Student: What surface does the binder cover on this target, a corrinoid adenosyltransferase from Candidatus Shapirobacteria?

The target sequence is: MSIVTKTGDKGETGVMGKRLSKDDVLLETIGELDELMAVMGIVKLKIKINELIIKNINNDLYKISGLLAGWKVEIDLVSKIKKMEDEIYKKEKKMKLVNRFLKPGDDLDVWLNWARTVCRRAERRMVSLNKVEKIDKNILIFINRLSDYLFILSRRQK

The starting binder, a minibinder of 88 residues, is: GDEKLEEMKEPLRRLLNRMESRKGKNDPEQLRQFIRAFGIIAKEIDDPEEKKKFSDEFYKLFKRIIKNSSSLSDSDKRYLRRALEEAQ

Backbone model:
Amino acid sequence: MSIVTKTGDKGETGVMGKRLSKDDVLLETIGELDELMAVMGIVKLKIKINELIIKNINNDLYKISGLLAGWKVEIDLVSKIKKMEDEIYKKEKKMKLVNRFLKPGDDLDVWLNWARTVCRRAERRMVSLNKVEKIDKNILIFINRLSDYLFILSRRQK
Amino acid sequence: GDEKLEEMKEPLRRLLNRMESRKGKNDPEQLRQFIRAFGIIAKEIDDPEEKKKFSDEFYKLFKRIIKNSSSLSDSDKRYLRRALEEAQ
């Protein structure tokens, strides 16, 4: 009895103690998406414009989380990526006219920086997941574009 | 005001629940920034009764996260508890 326990512990050091299982990487990825959706919900409530776009992105993140969890979910990721790219383009054009940012006392910057940090962590988890279980590459593109969008939002003027 | 405050509570709870579930993986600087942002939100509440209710709920959650996070040093915990008191 005790020998099996001891042998199992020692014999599995390289497997159990040193590498993430597929389920561990998947759970961490879903956890990052949950955190991202929560902070995006706060951004939606604090942002003065593009509130609907933020809401729609959050719905898309929910669907992506479902896809990763094994649910059958219908989403046209190519179309969603294109819409986000169009929004980035619009914001970049507007930015060329003014070069200022919100300053101390405004908590929106905290939430946008938080969202971008989580978005980058989620992307890293998705890359790790893709190494052990191939995922739809458009999920990776979506999360990457979302990081770009959040960056552009953080450069908004007053 | 009060409608957006109610809508904000659920995302804030989800964030804190996520941080609580990560116990030993919480970054003290991330917690500090969250406490700061919480304080800003609380100061925007005009109704003193709603402000106290909001603060009391999240104060309890932050205290539990700080207490139970094994990755936080005693110095980190003291700093975060002070930041939490100042946010009230």

Tutor: It covers a mostly helical face. The target's Ala38, Val39, Ile42, Trp111 and Trp114 form a hydrophobic patch, bordered by acidic Glu32 and Glu35 and basic Arg121 and Arg125. The binder meets it with two helices and their connecting loop. All structures and outcomes here come from computation, with nothing measured experimentally.

Student: The binder's loop residue Arg22 forms a salt bridge with target Glu35, near target Arg121. How would you characterise Arg22→Lys?

Tutor: Predicted binding is impaired, so the starting binder remains the working design. Lys22 finds no stable partner and the binder shifts. In this setting, the shorter side chain may hold the acid less securely.

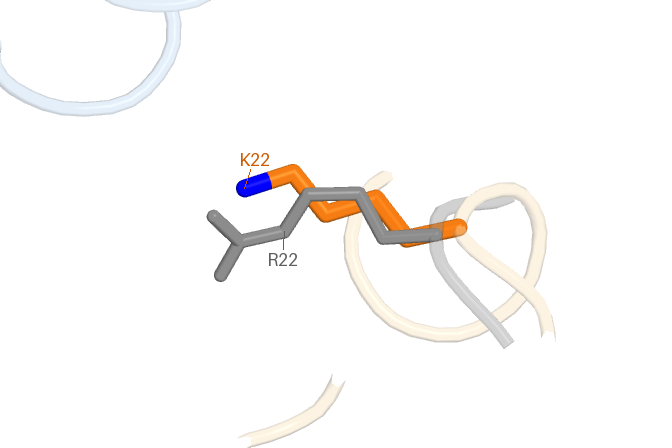
Arg22→Lys, with no target residue near enough to draw; close-ups show old side chains in gray, new ones in orange and target residues in blue. Dashes in these pictures mark polar contacts in a single prediction; the text counts only contacts that most of the models share.

Student: Lys25, in the same loop, has no lasting target contact. Briefly, what does Lys25→Glu do?

Tutor: It improves predicted binding, and this becomes the working design. Glu25 grazes target Arg125, and binder Leu15 gains contact with target Trp111. An acid probably suits that basic neighbourhood better than lysine does.

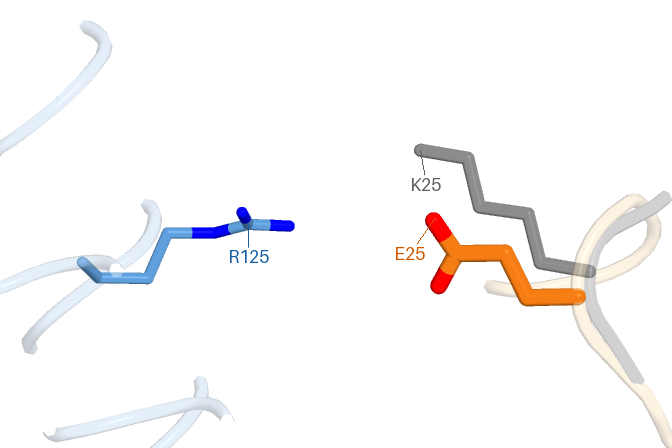
Lys25→Glu beside target Arg125.

Student: The binder's Asp27 also lacks a steady partner. Does Asp27→Glu compromise recognition?

Tutor: No, predicted recognition is about the same, and the working design stays. Glu27 has no steady partner either, so the extra length seems to matter little.

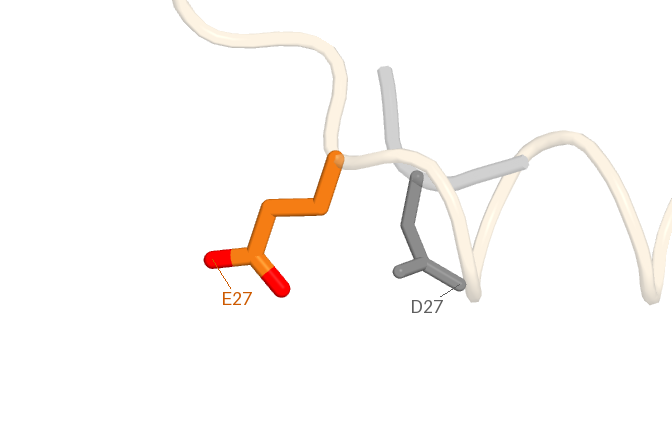
Asp27→Glu, with no target residue within drawing range.

Student: Binder Glu7 touches target Lys44 and Leu45, binder Leu15 lies against target Glu35, Ala38, Val39 and both tryptophans, and binder Phe34 brushes target Val110. How do Glu7→Asp, Leu15→Tyr and Phe34→Leu together affect the favourability of binding?

Tutor: The computed favourability falls sharply, and no reliable binding arrangement emerges. Tyrosine may be too bulky for the enclosed site of Leu15, but no single substitution can be blamed. None is retained.

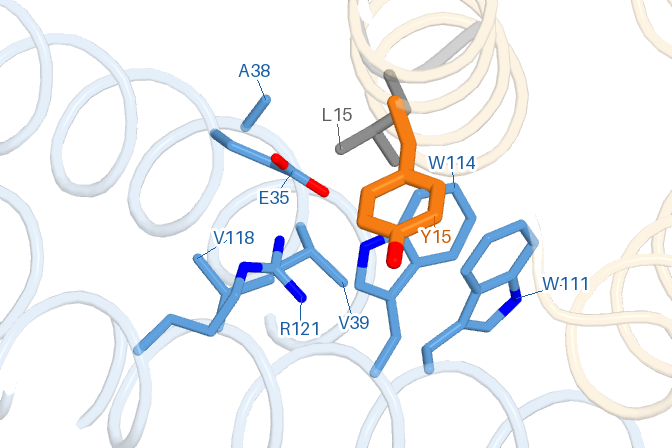
Leu15→Tyr overlaid on the earlier pose, among target residues including Ala38, Val39, Trp111 and Trp114.

Student: Binder Gln30 lightly touches target Trp114 and Thr117. Any benefit from Gln30→Glu?

Tutor: None. It is a large predicted liability here and is set aside. Glu30 forms a salt bridge with target Arg121 but also sits near target Glu35, while binder Leu15 loses target Trp111. Repulsion between the acids may outweigh the new bridge in this pose.

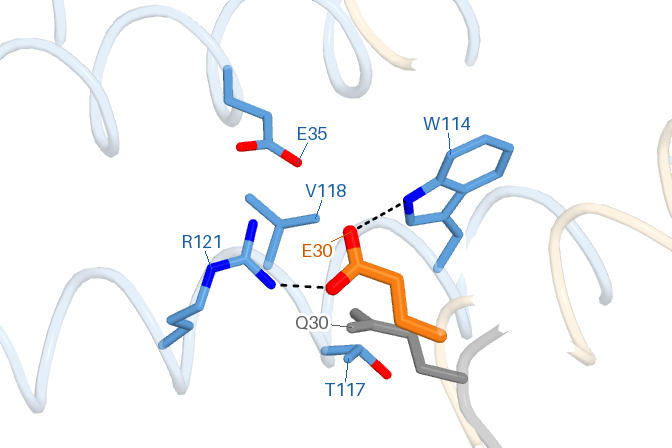
Gln30→Glu with target Glu35, Trp114, Thr117, Val118 and Arg121.

Student: In the working design, which carries Glu25, Arg22 pairs with target Glu35 and rests against target Arg121. Would you keep Arg22→Lys here or drop it?

Tutor: Drop it; predicted binding suffers badly. The binder has no dependable placement, so there are no new contacts to interpret. Arginine's reach and broad charged tip may matter with these neighbours.

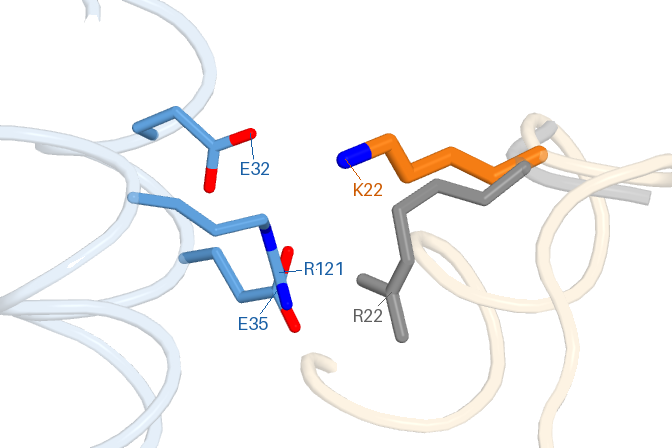
Arg22→Lys overlaid on the earlier pose, near target Glu32, Glu35 and Arg121.

Student: Phe38, in the binder's second helix, makes no consistent target contact. How would you characterise Phe38→Ser?

Tutor: Predicted binding is severely impaired, with no trustworthy pose, so Phe38 stays. Interface contacts don't explain this. The ring may support the binder's own core, where little, polar serine would leave a cavity.

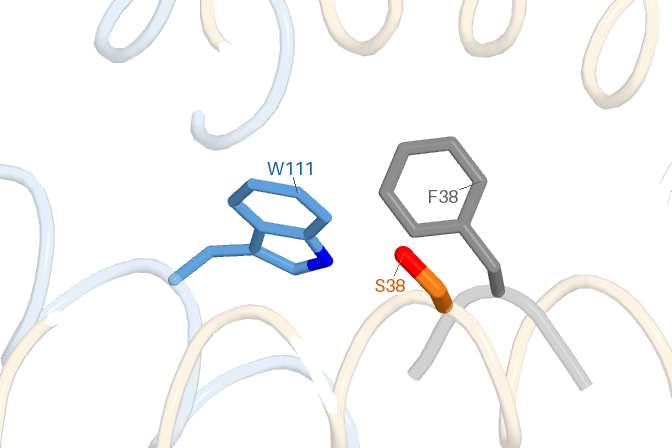
Phe38→Ser near target Trp111.

Student: Binder Pro11 sits on target Ala38 and Ile42, binder Asp27 is unpartnered, and binder Gln33 touches target Val110. Briefly, what about Pro11→Leu, Asp27→Glu and Gln33→Asn together?

Tutor: They impair predicted binding and are not carried forward. Leu11 meets target Gly41 and Ile42, Glu27 pairs with target Arg124, and Asn33 hydrogen-bonds to target Asn113. However, binder Leu12 loses target Ile42 and binder Leu15 loses target Trp111. That lost packing may outweigh the gains, though the substitution responsible is unclear.

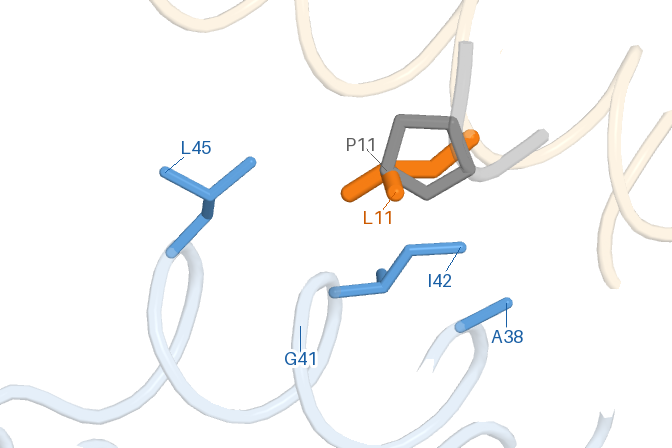
Pro11→Leu with target Ala38, Gly41, Ile42 and Leu45.

Student: Binder Arg18 lies over target Gly31 and forms salt bridges with target Glu32 and Glu35. Does Arg18→His compromise recognition?

Tutor: Yes, predicted recognition is heavily compromised, and no convincing complex forms. Histidine is shorter and mostly uncharged, so it probably cannot satisfy those acids. Arg18 stays.

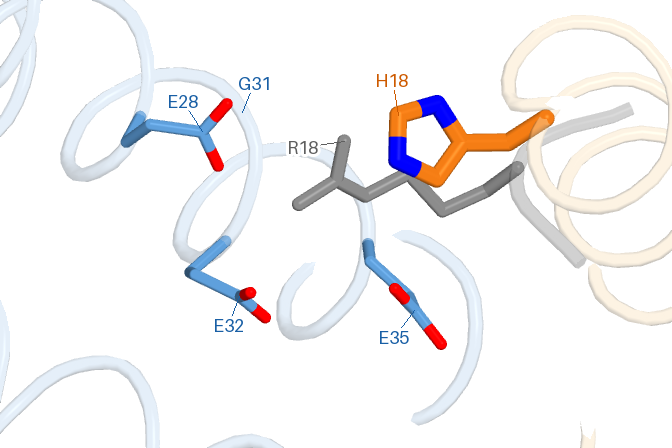
Arg18→His overlaid on the earlier pose, by target Glu28, Gly31, Glu32 and Glu35.

Student: Binder Leu12 nestles against target Ile42 and Trp111. How does Leu12→Ser affect the favourability of binding?

Tutor: It drops steeply in the prediction, leaving the binder's position uncertain. Serine likely offers too little nonpolar surface to cover this patch, so Leu12 remains.

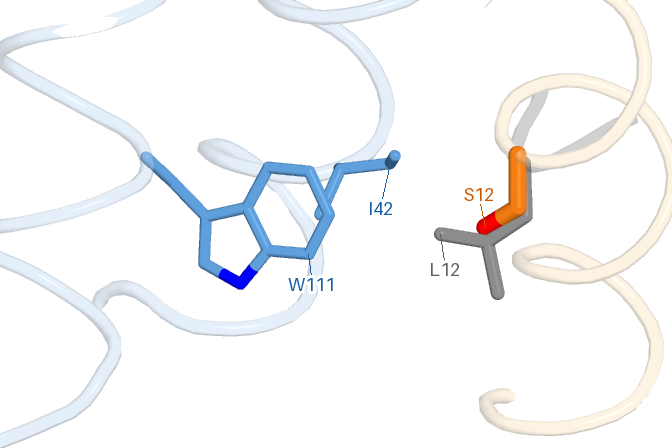
Leu12→Ser next to target Ile42 and Trp111.

Student: Binder Arg22 still pairs with target Glu35, while binder Phe34 just reaches target Val110 and binder Phe38 has no steady partner. Any benefit from combining Arg22→Met, Phe34→Val and Phe38→Gln?

Tutor: None. The set is a major predicted liability, gives no credible pose and is discarded. It removes a positive charge and two aromatic rings, which could disturb both interface and fold, but their shares can't be separated.

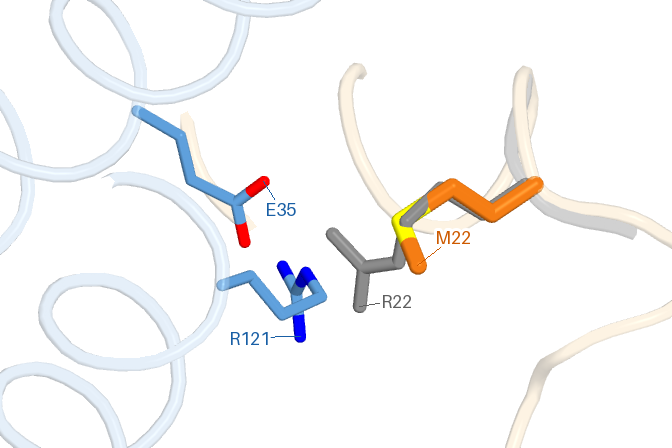
Arg22→Met overlaid on the earlier pose, near target Glu35 and Arg121.

Student: Binder Phe38, again, has no stable contact across the interface. Would you keep Phe38→Tyr or drop it?

Tutor: Drop it; predicted binding suffers greatly. Tyr38 doesn't engage the target either, while binder Arg36 gains target Val110 and binder Leu15 loses target Trp111. Those changes hardly explain so large a loss. Taken with serine, the result suggests an internal site that dislikes polar groups.

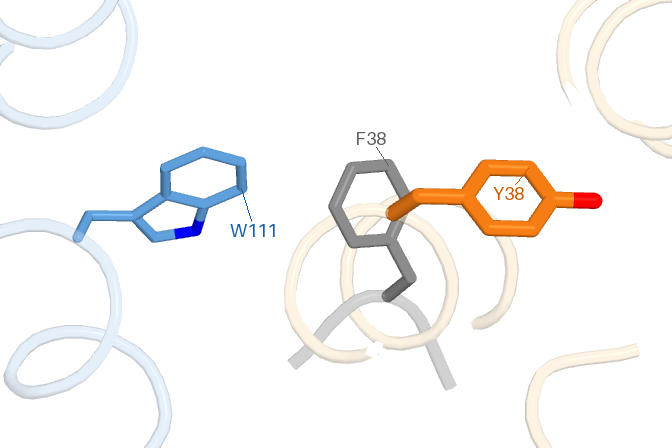
Phe38→Tyr near target Trp111.

Student: Binder Leu15 spans target Glu35, Ala38, Val39, Trp111 and Trp114. How would you characterise Leu15→Val?

Tutor: Predicted binding is impaired, so leucine stays. Val15 keeps only target Glu35 and Trp114, and the binder shifts. Valine is probably too short to fill the space, and its branching suits a helix less well.

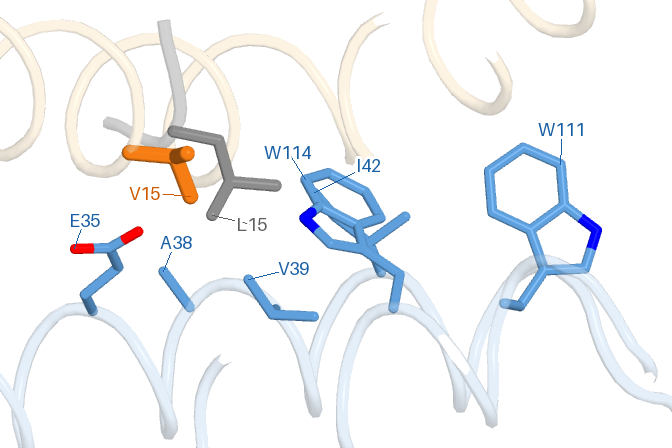
Leu15→Val among target Glu35, Ala38, Val39, Ile42, Trp111 and Trp114.

Student: Binder Arg14 skims target Ala38, binder Arg22 contacts target Glu35 and Arg121, and binder Gln33 touches target Val110. Briefly, what do Arg14→Tyr, Arg22→Lys and Gln33→Asn do together?

Tutor: They improve predicted binding, and all enter the working design. The binder settles differently, with Tyr14 against target Asp34, Glu35 and Ala38, and Lys22 bridging target Glu32 and Glu35. Asn33 rests on target Trp114 and hydrogen-bonds to target Thr117. Lysine alone fared poorly, so the new pose may be what lets it reach both acids. The credit belongs to the combination.

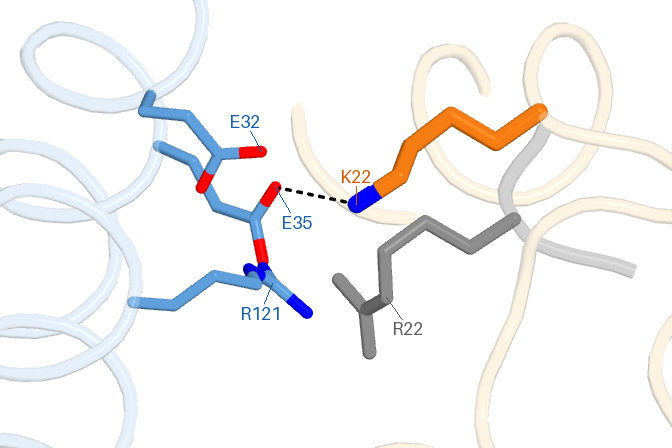
Arg22→Lys with target Glu32, Glu35 and Arg121.

Student: Binder Gln30 now lies against target Arg121 and hydrogen-bonds to it. Does Gln30→Glu compromise recognition in this setting?

Tutor: No, predicted recognition improves, and this becomes the working design. Glu30 forms a salt bridge with target Arg121 and packs against target Thr117 and Val118. Binder Glu25 and Glu29 also gain bridges to target Arg125 and Arg116, respectively. Unlike before, Glu30 shows no close approach to target Glu35, which may explain the reversal.

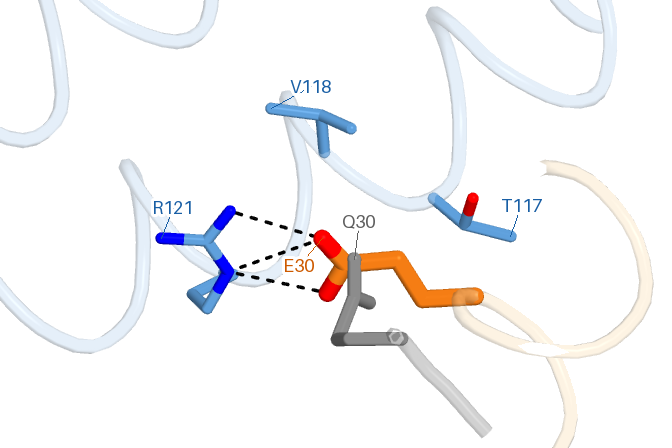
Gln30→Glu with target Thr117, Val118 and Arg121.

Student: Which design is best overall?

Tutor: That last one, carrying Arg14→Tyr, Arg22→Lys, Lys25→Glu, Gln30→Glu and Gln33→Asn. Its predicted binding is far better than the starting binder's, and its interface is modelled with confidence.

Its sequence is: GDEKLEEMKEPLRYLLNRMESKKGENDPEELRNFIRAFGIIAKEIDDPEEKKKFSDEFYKLFKRIIKNSSSLSDSDKRYLRRALEEAQ

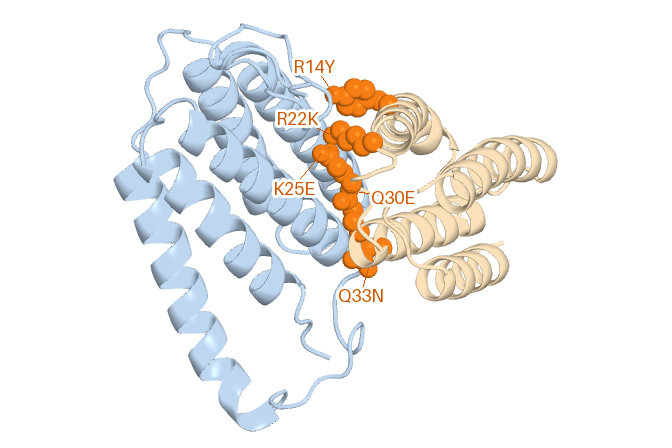
The whole final complex, with the target in pale blue, the binder in pale orange and side chains that differ from the start as orange spheres.

Student: So what does this target want from a binder?

Tutor: The predictions favour a well-filled hydrophobic centre. Binder Leu12 covers target Ile42, and binder Leu15 fits among target Ala38, Val39 and Trp114. The binder's Phe34, Ala37, Ile40 and Ile41 cover the tryptophans, and its Tyr14 lies along target Asp34 and Glu35.

Around that centre they favour complementary charges: long, positive side chains at binder positions 18 and 22 for the acids around target Glu35, and glutamates at binder positions 25, 29 and 30 for the target's arginines. Lys22 and Glu30 are favoured only with suitable neighbours, so each needs judging in its pose.

They disfavour shrinking the binder's Leu12 or Leu15, exchanging its Arg18 for histidine, bringing a binder acid close to target Glu35, and making binder Phe38 more polar, even though that residue has no steady contact with the target.